Side-chain changes in a minibinder against a bacterial DUF5615 domain-containing protein

Target sequence: MKILLDECIDRRLAGEIAGHDVKTVEDMRWKGVRNGRLLSLCEKEFDVFITVDQNLPHQQNLAALNIAVLILAAPTNKLSDLKRLVPMILAELPIAKRGRATTIKYP

Starting binder, 73 residues: NPDLSVFDRVKKNPEAKKMLDFLIKNRDKLKTDEAQELAAITLYRRAQGVVPDVTQKKFVDAFKALIAKLNAQ

Predicted complex (target, then binder):
């Protein structure tokens, strides 16, 4: 799968999601692009968008977009906390559905 | 001994089957007990409809046993 990591996510998380083509917003030179336009660009080239923005489903009409969204809900956005979610990210990726958001949080 | 036959039932749900197959294929990424537990919990949430009689704890234990068995081959 082709995966885009949101700007606020530590780029080192990309290396933890091994076995996929993972890019960051910075890799694509899309830094500073607002969420609505970012998702429109993302759906053309990527299968999954991973973010920490829990408000995204409330601000954007995801059902109209051809991209699956995974929302990471960790205690902090530090790499150490996000890294603990990687097993759950790996489990959800094969079933991620375009036009939907799935929240991944530590149980 | 954990009951590994639960994963035959898991495969009856198409999405849970996709998760299970992917996790088995990438089991080398599940290096710690915590990683295996979190993956198993995620799978359990999708598989509850086909394993309604199995607790999360029993399911997690079974998944760890499955991974251990496959790693031993």
């Amino acid at each position: 799968m082709k995966i885009l990591l949101d700007e606020c996510i530590d780029r080192r998380l990309a290396g933890e999601i091994a076995g996929h083509d993972v890019k960051t917003v910075e890799d694509m030179r899309w830094k500073g692009v607002r969420n609505g336009r970012l998702l429109s660009l993302c759906e053309k080239e990527f299968d999954v968008f991973i973010t920490v923005d829990q408000n995204l489903p409330h601000q954007q009409n995801l059902a109209a977009l051809n991209i699956a969204v995974l929302i990471l809900a960790a205690p902090t956005n530090k790499l150490s906390d996000l890294k603990r979610l990687v097993p759950m990210i790996l489990a959800e990726l094969p079933i991620a559905k375009r036009g939907r958001a799935t929240t991944i949080k530590y149980p | 001994n954990p009951d590994l036959s639960v994963f035959d039932r898991v495969k009856k749900n198409p999405e849970a089957k996709k998760m299970l197959d992917f996790l088995i294929k990438n089991r080398d990424k599940l290096k710690t007990d915590e990683a295996q537990e979190l993956a198993a919990i995620t799978l359990y949430r999708r598989a509850q409809g086909v394993v309604p009689d199995v607790t999360q704890k029993k399911f997690v234990d079974a998944f760890k046993a499955l991974i251990a068995k496959l790693n031993a081959q």

The site centres on a helical stretch of the target, where P87, M88, L90 and A91 form a nonpolar surface bordered by R84, E92 and the loop residues P94, I95, Y106 and P107. The binder covers it with helices 2 and 3. All structures and binding outcomes here are computed predictions, not measurements. Each mutant is made from, and compared with, the parent sequence, meaning the best design so far.

1. Problem: Binder M19, in helix 2, rests against target A91, E92 and I95. Does M19L raise predicted binding? Solution: It doesn't; it lowers it sharply. No reliable bound arrangement emerges, and M19 stays. Branched leucine may fit this spot less well than flexible methionine.

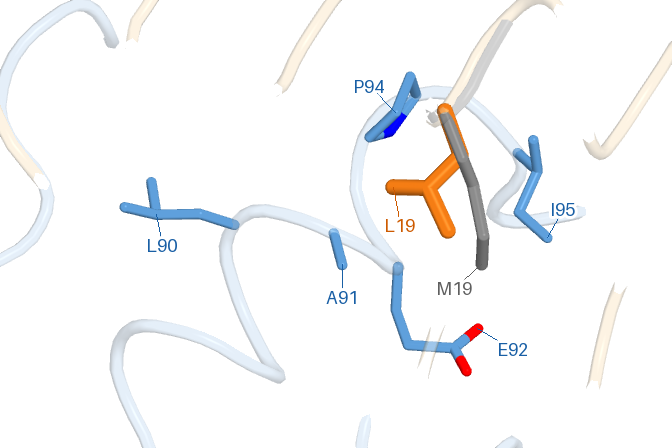
M19L near target A91, E92 and I95, with the old side chain gray, the new one orange and target residues blue. Here and below, any dashes link polar atoms that lie close in one sampled model; the text goes by what most predictions agree on, which may be fewer bonds.

2. Problem: Binder L23 touches target A91, L30 touches target P87, and L38 meets target M88, Y106 and P107. Is the L23Y, L30R, L38F mutant predicted to bind more strongly or weakly than the parent sequence? Solution: Far more weakly. Its placement is uncertain, and the leucines stay. Larger side chains may crowd the interface, though no single change can be blamed.

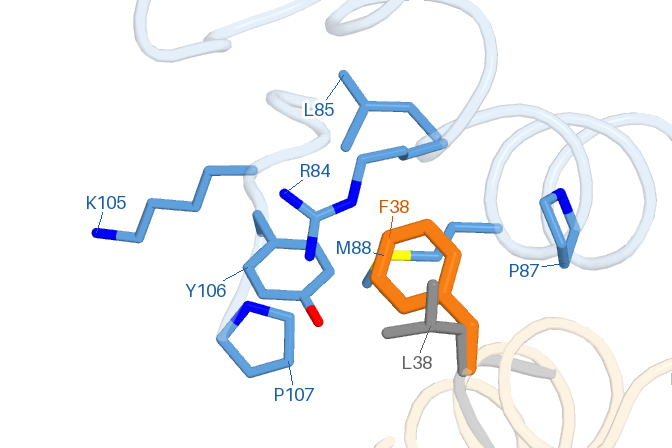
L38F beside target M88, Y106 and P107.

3. Problem: In binder helix 3, A35 touches target P87, T42 touches target A91 and E92, and R46 pairs with target E92 while contacting I95. Do A35F, T42M and R46N improve modelled recognition? Solution: No, it worsens greatly, and all are dropped. No dependable complex is predicted; added bulk or the missing salt bridge could be responsible.

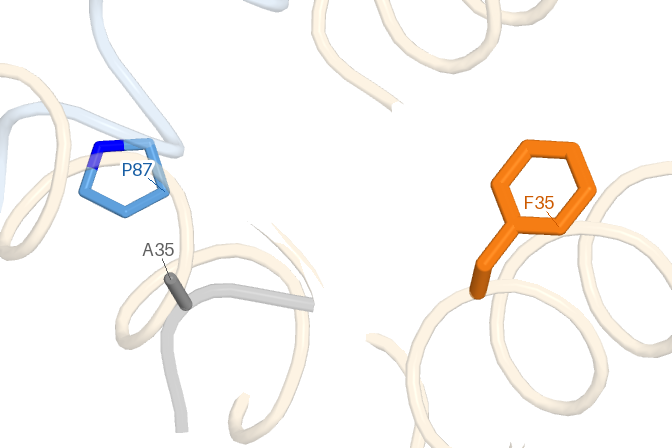
A35F beside target P87.

4. Problem: Binder L38, in helix 3, lies against target M88, Y106 and P107. What does L38D do to predicted affinity? Solution: It reduces it severely, so L38 stays. The binder finds no convincing position, plausibly because burying a carboxylate against these largely nonpolar residues is costly.

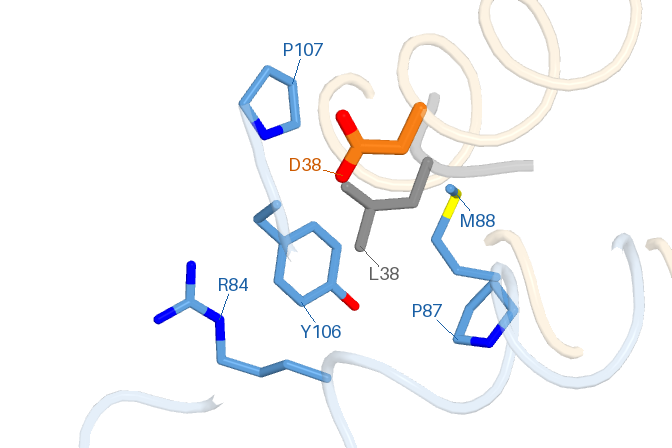
L38D among target R84, M88, Y106 and P107.

5. Problem: Binder A39, in helix 3, only grazes target P87. Does the A39F mutant retain, exceed or fall short of the parent sequence's predicted binding? Solution: It falls short and is set aside. The ring reaches target A91, but binder F22, L23 and L30 lose their respective contacts with target H20, A91 and P87. Its bulk may prop helix 2 away.

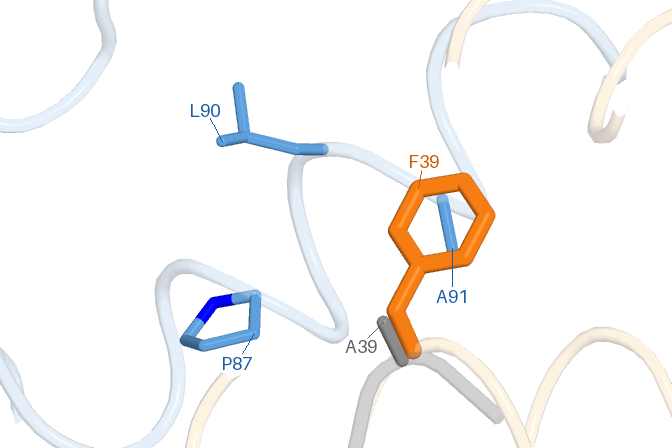
A39F near target P87, L90 and A91.

6. Problem: Binder N26, in helix 2, has no lasting contact with the target. Does N26H help, hurt or leave computed binding alone? Solution: It helps, and joins the parent sequence. H26 lies against target A18, suggesting that the ring spans a gap asparagine leaves open.

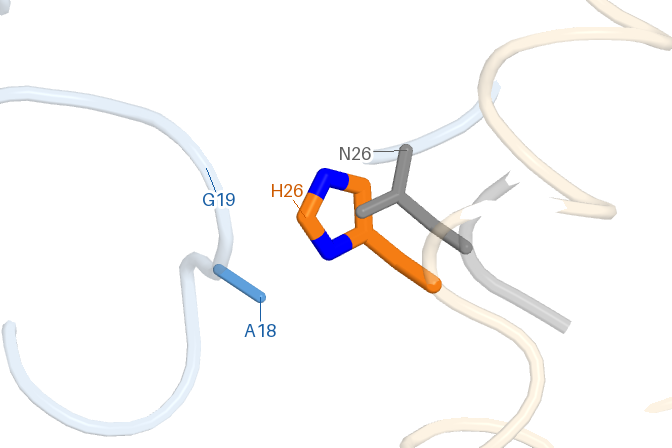
N26H beside target A18 and G19.

7. Problem: Binder F22, in helix 2, contacts target H20, L90 and P94. Does F22L raise predicted binding? Solution: It doesn't; binding drops steeply, and the change is discarded. With no trustworthy model of the complex, contacts cannot explain the loss.

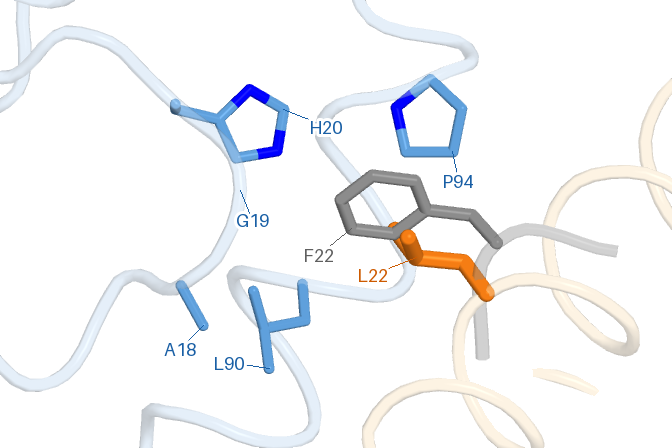
F22L near target H20, L90 and P94.

8. Problem: Binder M19 touches target A91 and I95, while L38 contacts target M88 and P107, which binder R45 just brushes. Is the M19F, L38R, R45M mutant a stronger or weaker predicted binder? Solution: Much weaker, and it is dropped. It has no well-defined placement. Charge at binder position 38 may again be unwelcome, but the changes are not separated.

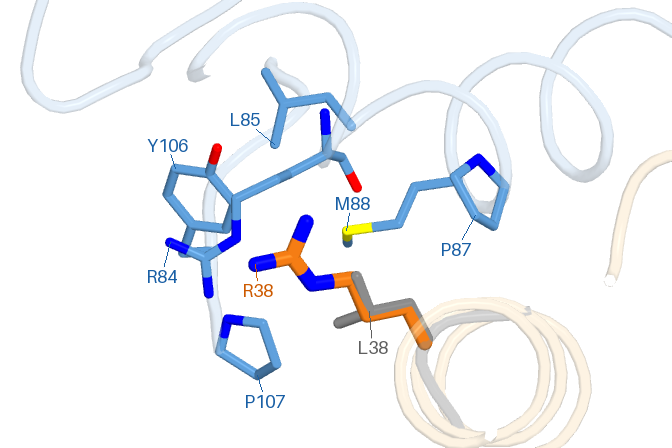
L38R near target M88, Y106 and P107.

9. Problem: Binder F22 still sits against target H20, L90 and P94. Does F22A confer improved recognition? Solution: Yes, predicted recognition improves, and F22A is carried forward. A22 keeps only target P94, but binder K18 gains target I95, H26 gains target L90, and K29 forms a salt bridge with target E16. A methyl group may let helix 2 settle in a way that neither phenylalanine nor leucine allows.

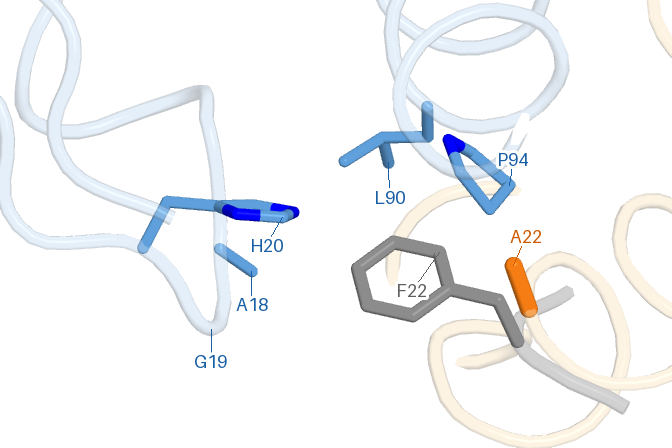
F22A near target H20, L90 and P94.

10. Problem: Binder L23, in helix 2, leans on target A91. What does L23S do to expected affinity? Solution: It reduces it, so L23 stays. Serine scarcely reaches target A91, and binder K29 loses target A18. A short polar side chain probably covers this nonpolar spot poorly.

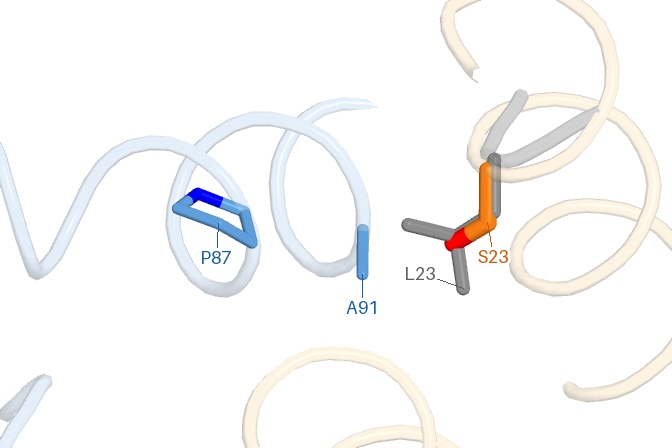
L23S beside target P87 and A91.

11. Problem: Binder T42, in helix 3, touches target A91 and E92. Does the T42Y mutant retain, exceed or fall short of the parent sequence's modelled binding? Solution: It retains it, and is not adopted. Tyrosine adds contact with target M88 and a hydrogen bond to target E92. Losses elsewhere, including binder R46 against target I95, may offset these gains.

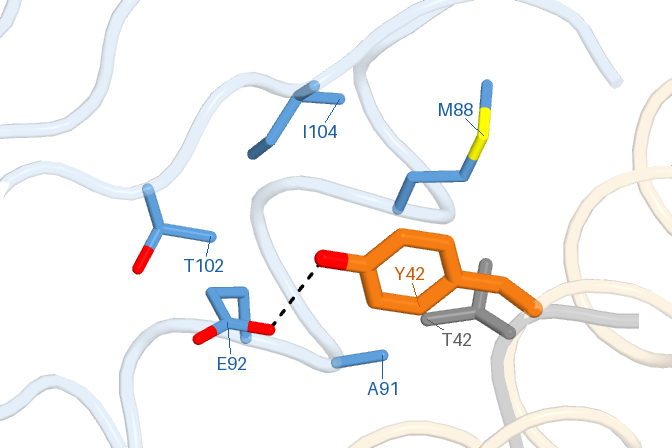
T42Y near target M88, A91 and E92.

12. Problem: Binder N1 makes no stable contact, E34 forms a salt bridge with target R84, and L38 touches target M88 and P107. Are N1Q, E34D and L38A together helpful, harmful or neutral? Solution: Neutral for predicted binding, so the parent sequence stands. Q1 stays unengaged, D34 trades the bridge for a backbone hydrogen bond to target Y106, and A38 meets target M88, Y106 and P107. This patch appears to tolerate a small nonpolar residue.

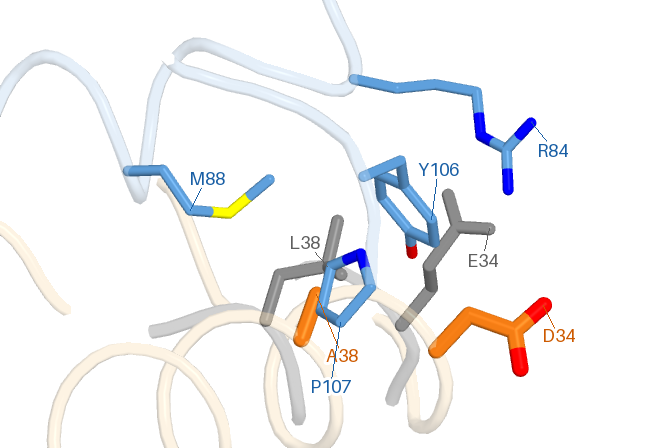
L38A and E34D near target R84, M88, Y106 and P107.

13. Problem: Binder K17, in helix 2, has no regular target partner, L38 touches target M88 and P107, and T42 touches target A91 and E92. Do K17R, L38A and T42Y raise predicted binding? Solution: They do, and all enter the parent sequence. R17 stays unengaged, A38 meets target Y106 and P107, and Y42 spreads over target M88, I104 and P107 while hydrogen bonding to E92. Since T42Y alone is neutral, alanine may be making room for the ring.

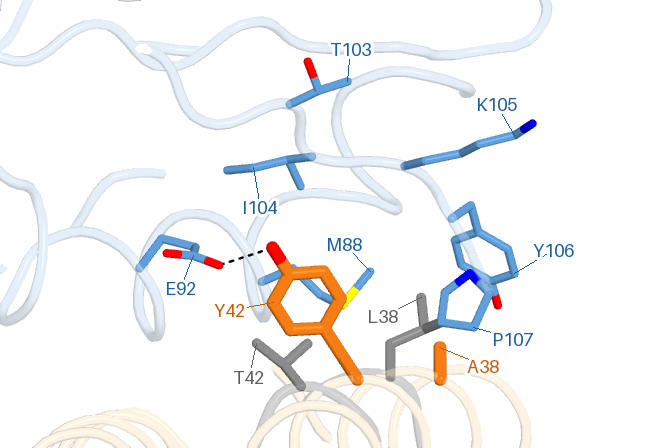
T42Y and L38A among target M88, E92, I104, Y106 and P107.

14. Problem: Binder K29 pairs with target E16 and touches V86, loop residue L30 covers target P87, and R45 touches target P107. Is the K29R, L30K, R45V mutant a stronger or weaker predicted binder? Solution: Far weaker, and it is rejected. None of the new side chains holds a contact, and binder E34 loses its bridge to target R84. Losing nonpolar cover over target P87 is one possible cause.

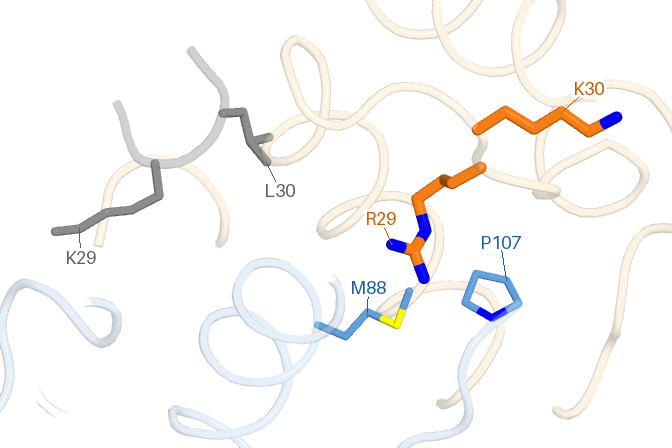
K29R and L30K, with target M88 and P107 drawn.

15. Problem: Binder K29 meets target E16 and V86, A38 meets target Y106 and P107, and Y42 meets target M88, E92, I104 and P107. Do K29L, A38L and Y42T improve modelled recognition? Solution: No, it worsens greatly, and none is kept. L29 touches target A18 and L90, L38 returns to target M88 and P107, and T42 reaches only target A91 and E92. Undoing the alanine and tyrosine pairing may be costly, though a salt bridge also disappears.

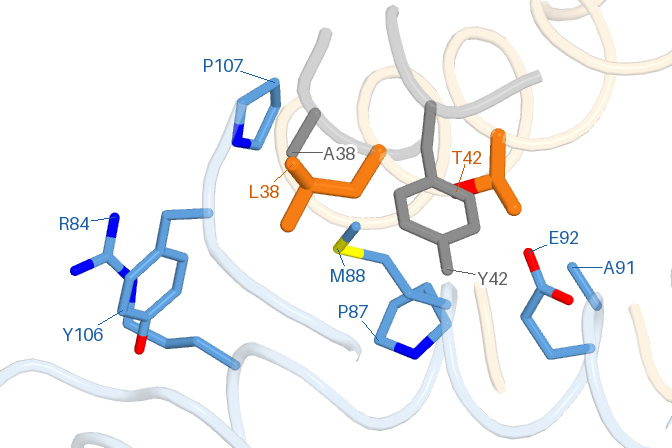
Y42T and A38L near target M88, A91, E92 and P107.

16. Problem: Binder R17 lacks a target partner, H26 touches target A18 and L90, and K29 meets target E16 and V86. What do R17K, H26N and K29A do to predicted affinity? Solution: They leave it about the same, and the parent sequence stands. K17 is unengaged, N26 keeps target L90, and A29 skims target V86, P87 and L90. Histidine's earlier benefit may depend on its surroundings.

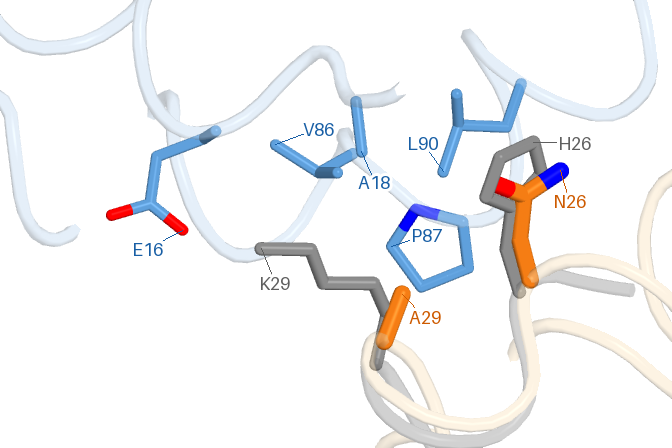
K29A and H26N near target E16, A18, V86 and L90.

17. Problem: Binder K29, late in helix 2, bridges to target E16 and touches V86. Does the K29L mutant retain, exceed or fall short of the parent sequence's computed binding? Solution: It retains it, and K29 stays. Leucine only brushes target V86, P87 and L90. The bridge seems dispensable, which points to binder positions 38 and 42 as the source of mutant 15's loss.

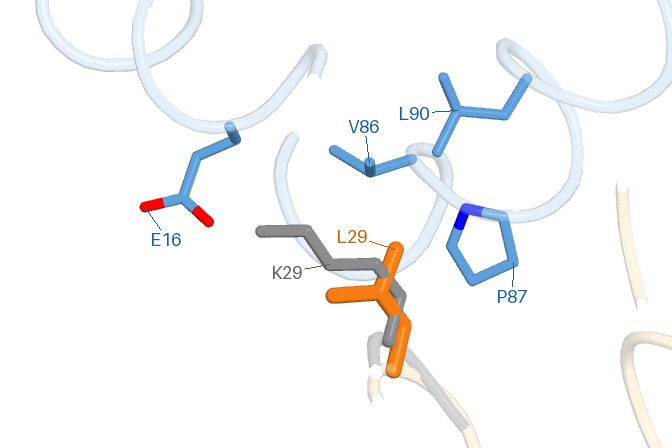
K29L near target E16, V86, P87 and L90.

18. Problem: Binder M19 touches target A91 and I95, A38 touches target Y106 and P107, and Y42 touches target M88, E92, I104 and P107. Do M19V, A38Y and Y42W help, hurt or leave predicted binding alone? Solution: They hurt, and are dropped. V19 keeps the same partners, Y38 hydrogen bonds to target R84, and W42 still bonds to target E92 but trades P107 for A91. Binder K18 and L23 lose target P94 and P87 respectively, so the neighbouring rings may displace helix 2, although valine could also contribute.

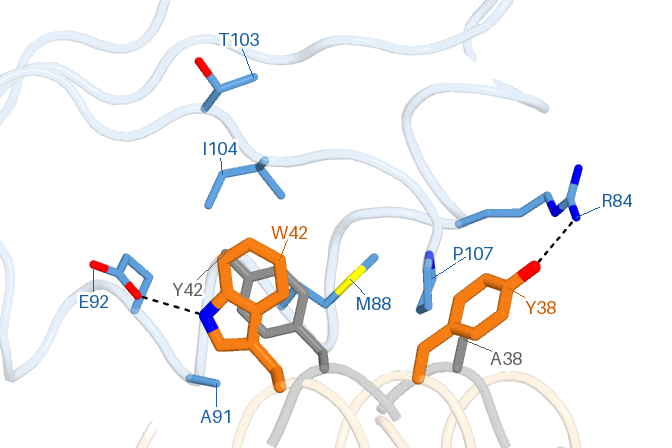
Y42W and A38Y among target R84, M88, E92, I104 and P107.

The best design overall is mutant 13, which carries K17R, F22A, N26H, L38A and T42Y. It is predicted to bind far better than the start, with a confidently modelled interface.

Final binder: NPDLSVFDRVKKNPEARKMLDALIKHRDKLKTDEAQEAAAIYLYRRAQGVVPDVTQKKFVDAFKALIAKLNAQ

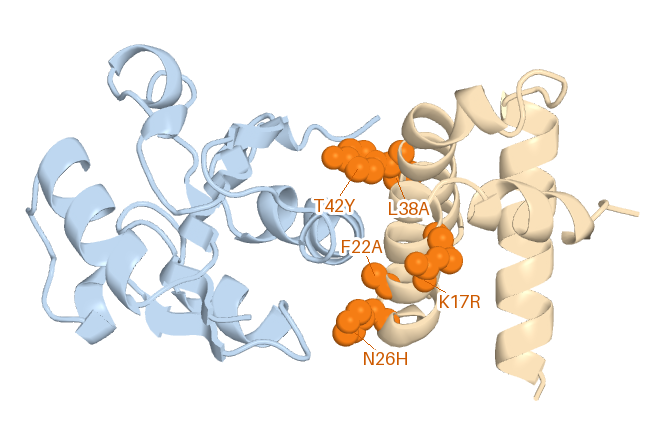
The final complex, with the target pale blue, the binder pale orange and side chains that differ from the start as orange spheres.

What does this target want from a binder? The predictions favor a closely fitted, mostly nonpolar centre. On binder helix 2, that means methionine at 19 against target A91 and I95, alanine at 22 against target P94, and leucine at 23 over target P87 and A91. On helix 3, they favor a small residue at 38 together with tyrosine at 42, which covers target M88, I104 and P107 and hydrogen bonds to E92.

At the edge, binder L30 covers target P87, and binder E15, E34 and R46 pair with target K97, R84 and E92, though none is tested alone. Binder H26 helps when introduced but later appears replaceable, as does K29. The predictions argue against leucine at binder position 19 or 22, serine at 23, phenylalanine at 39, and aspartate, perhaps any charge, at 38.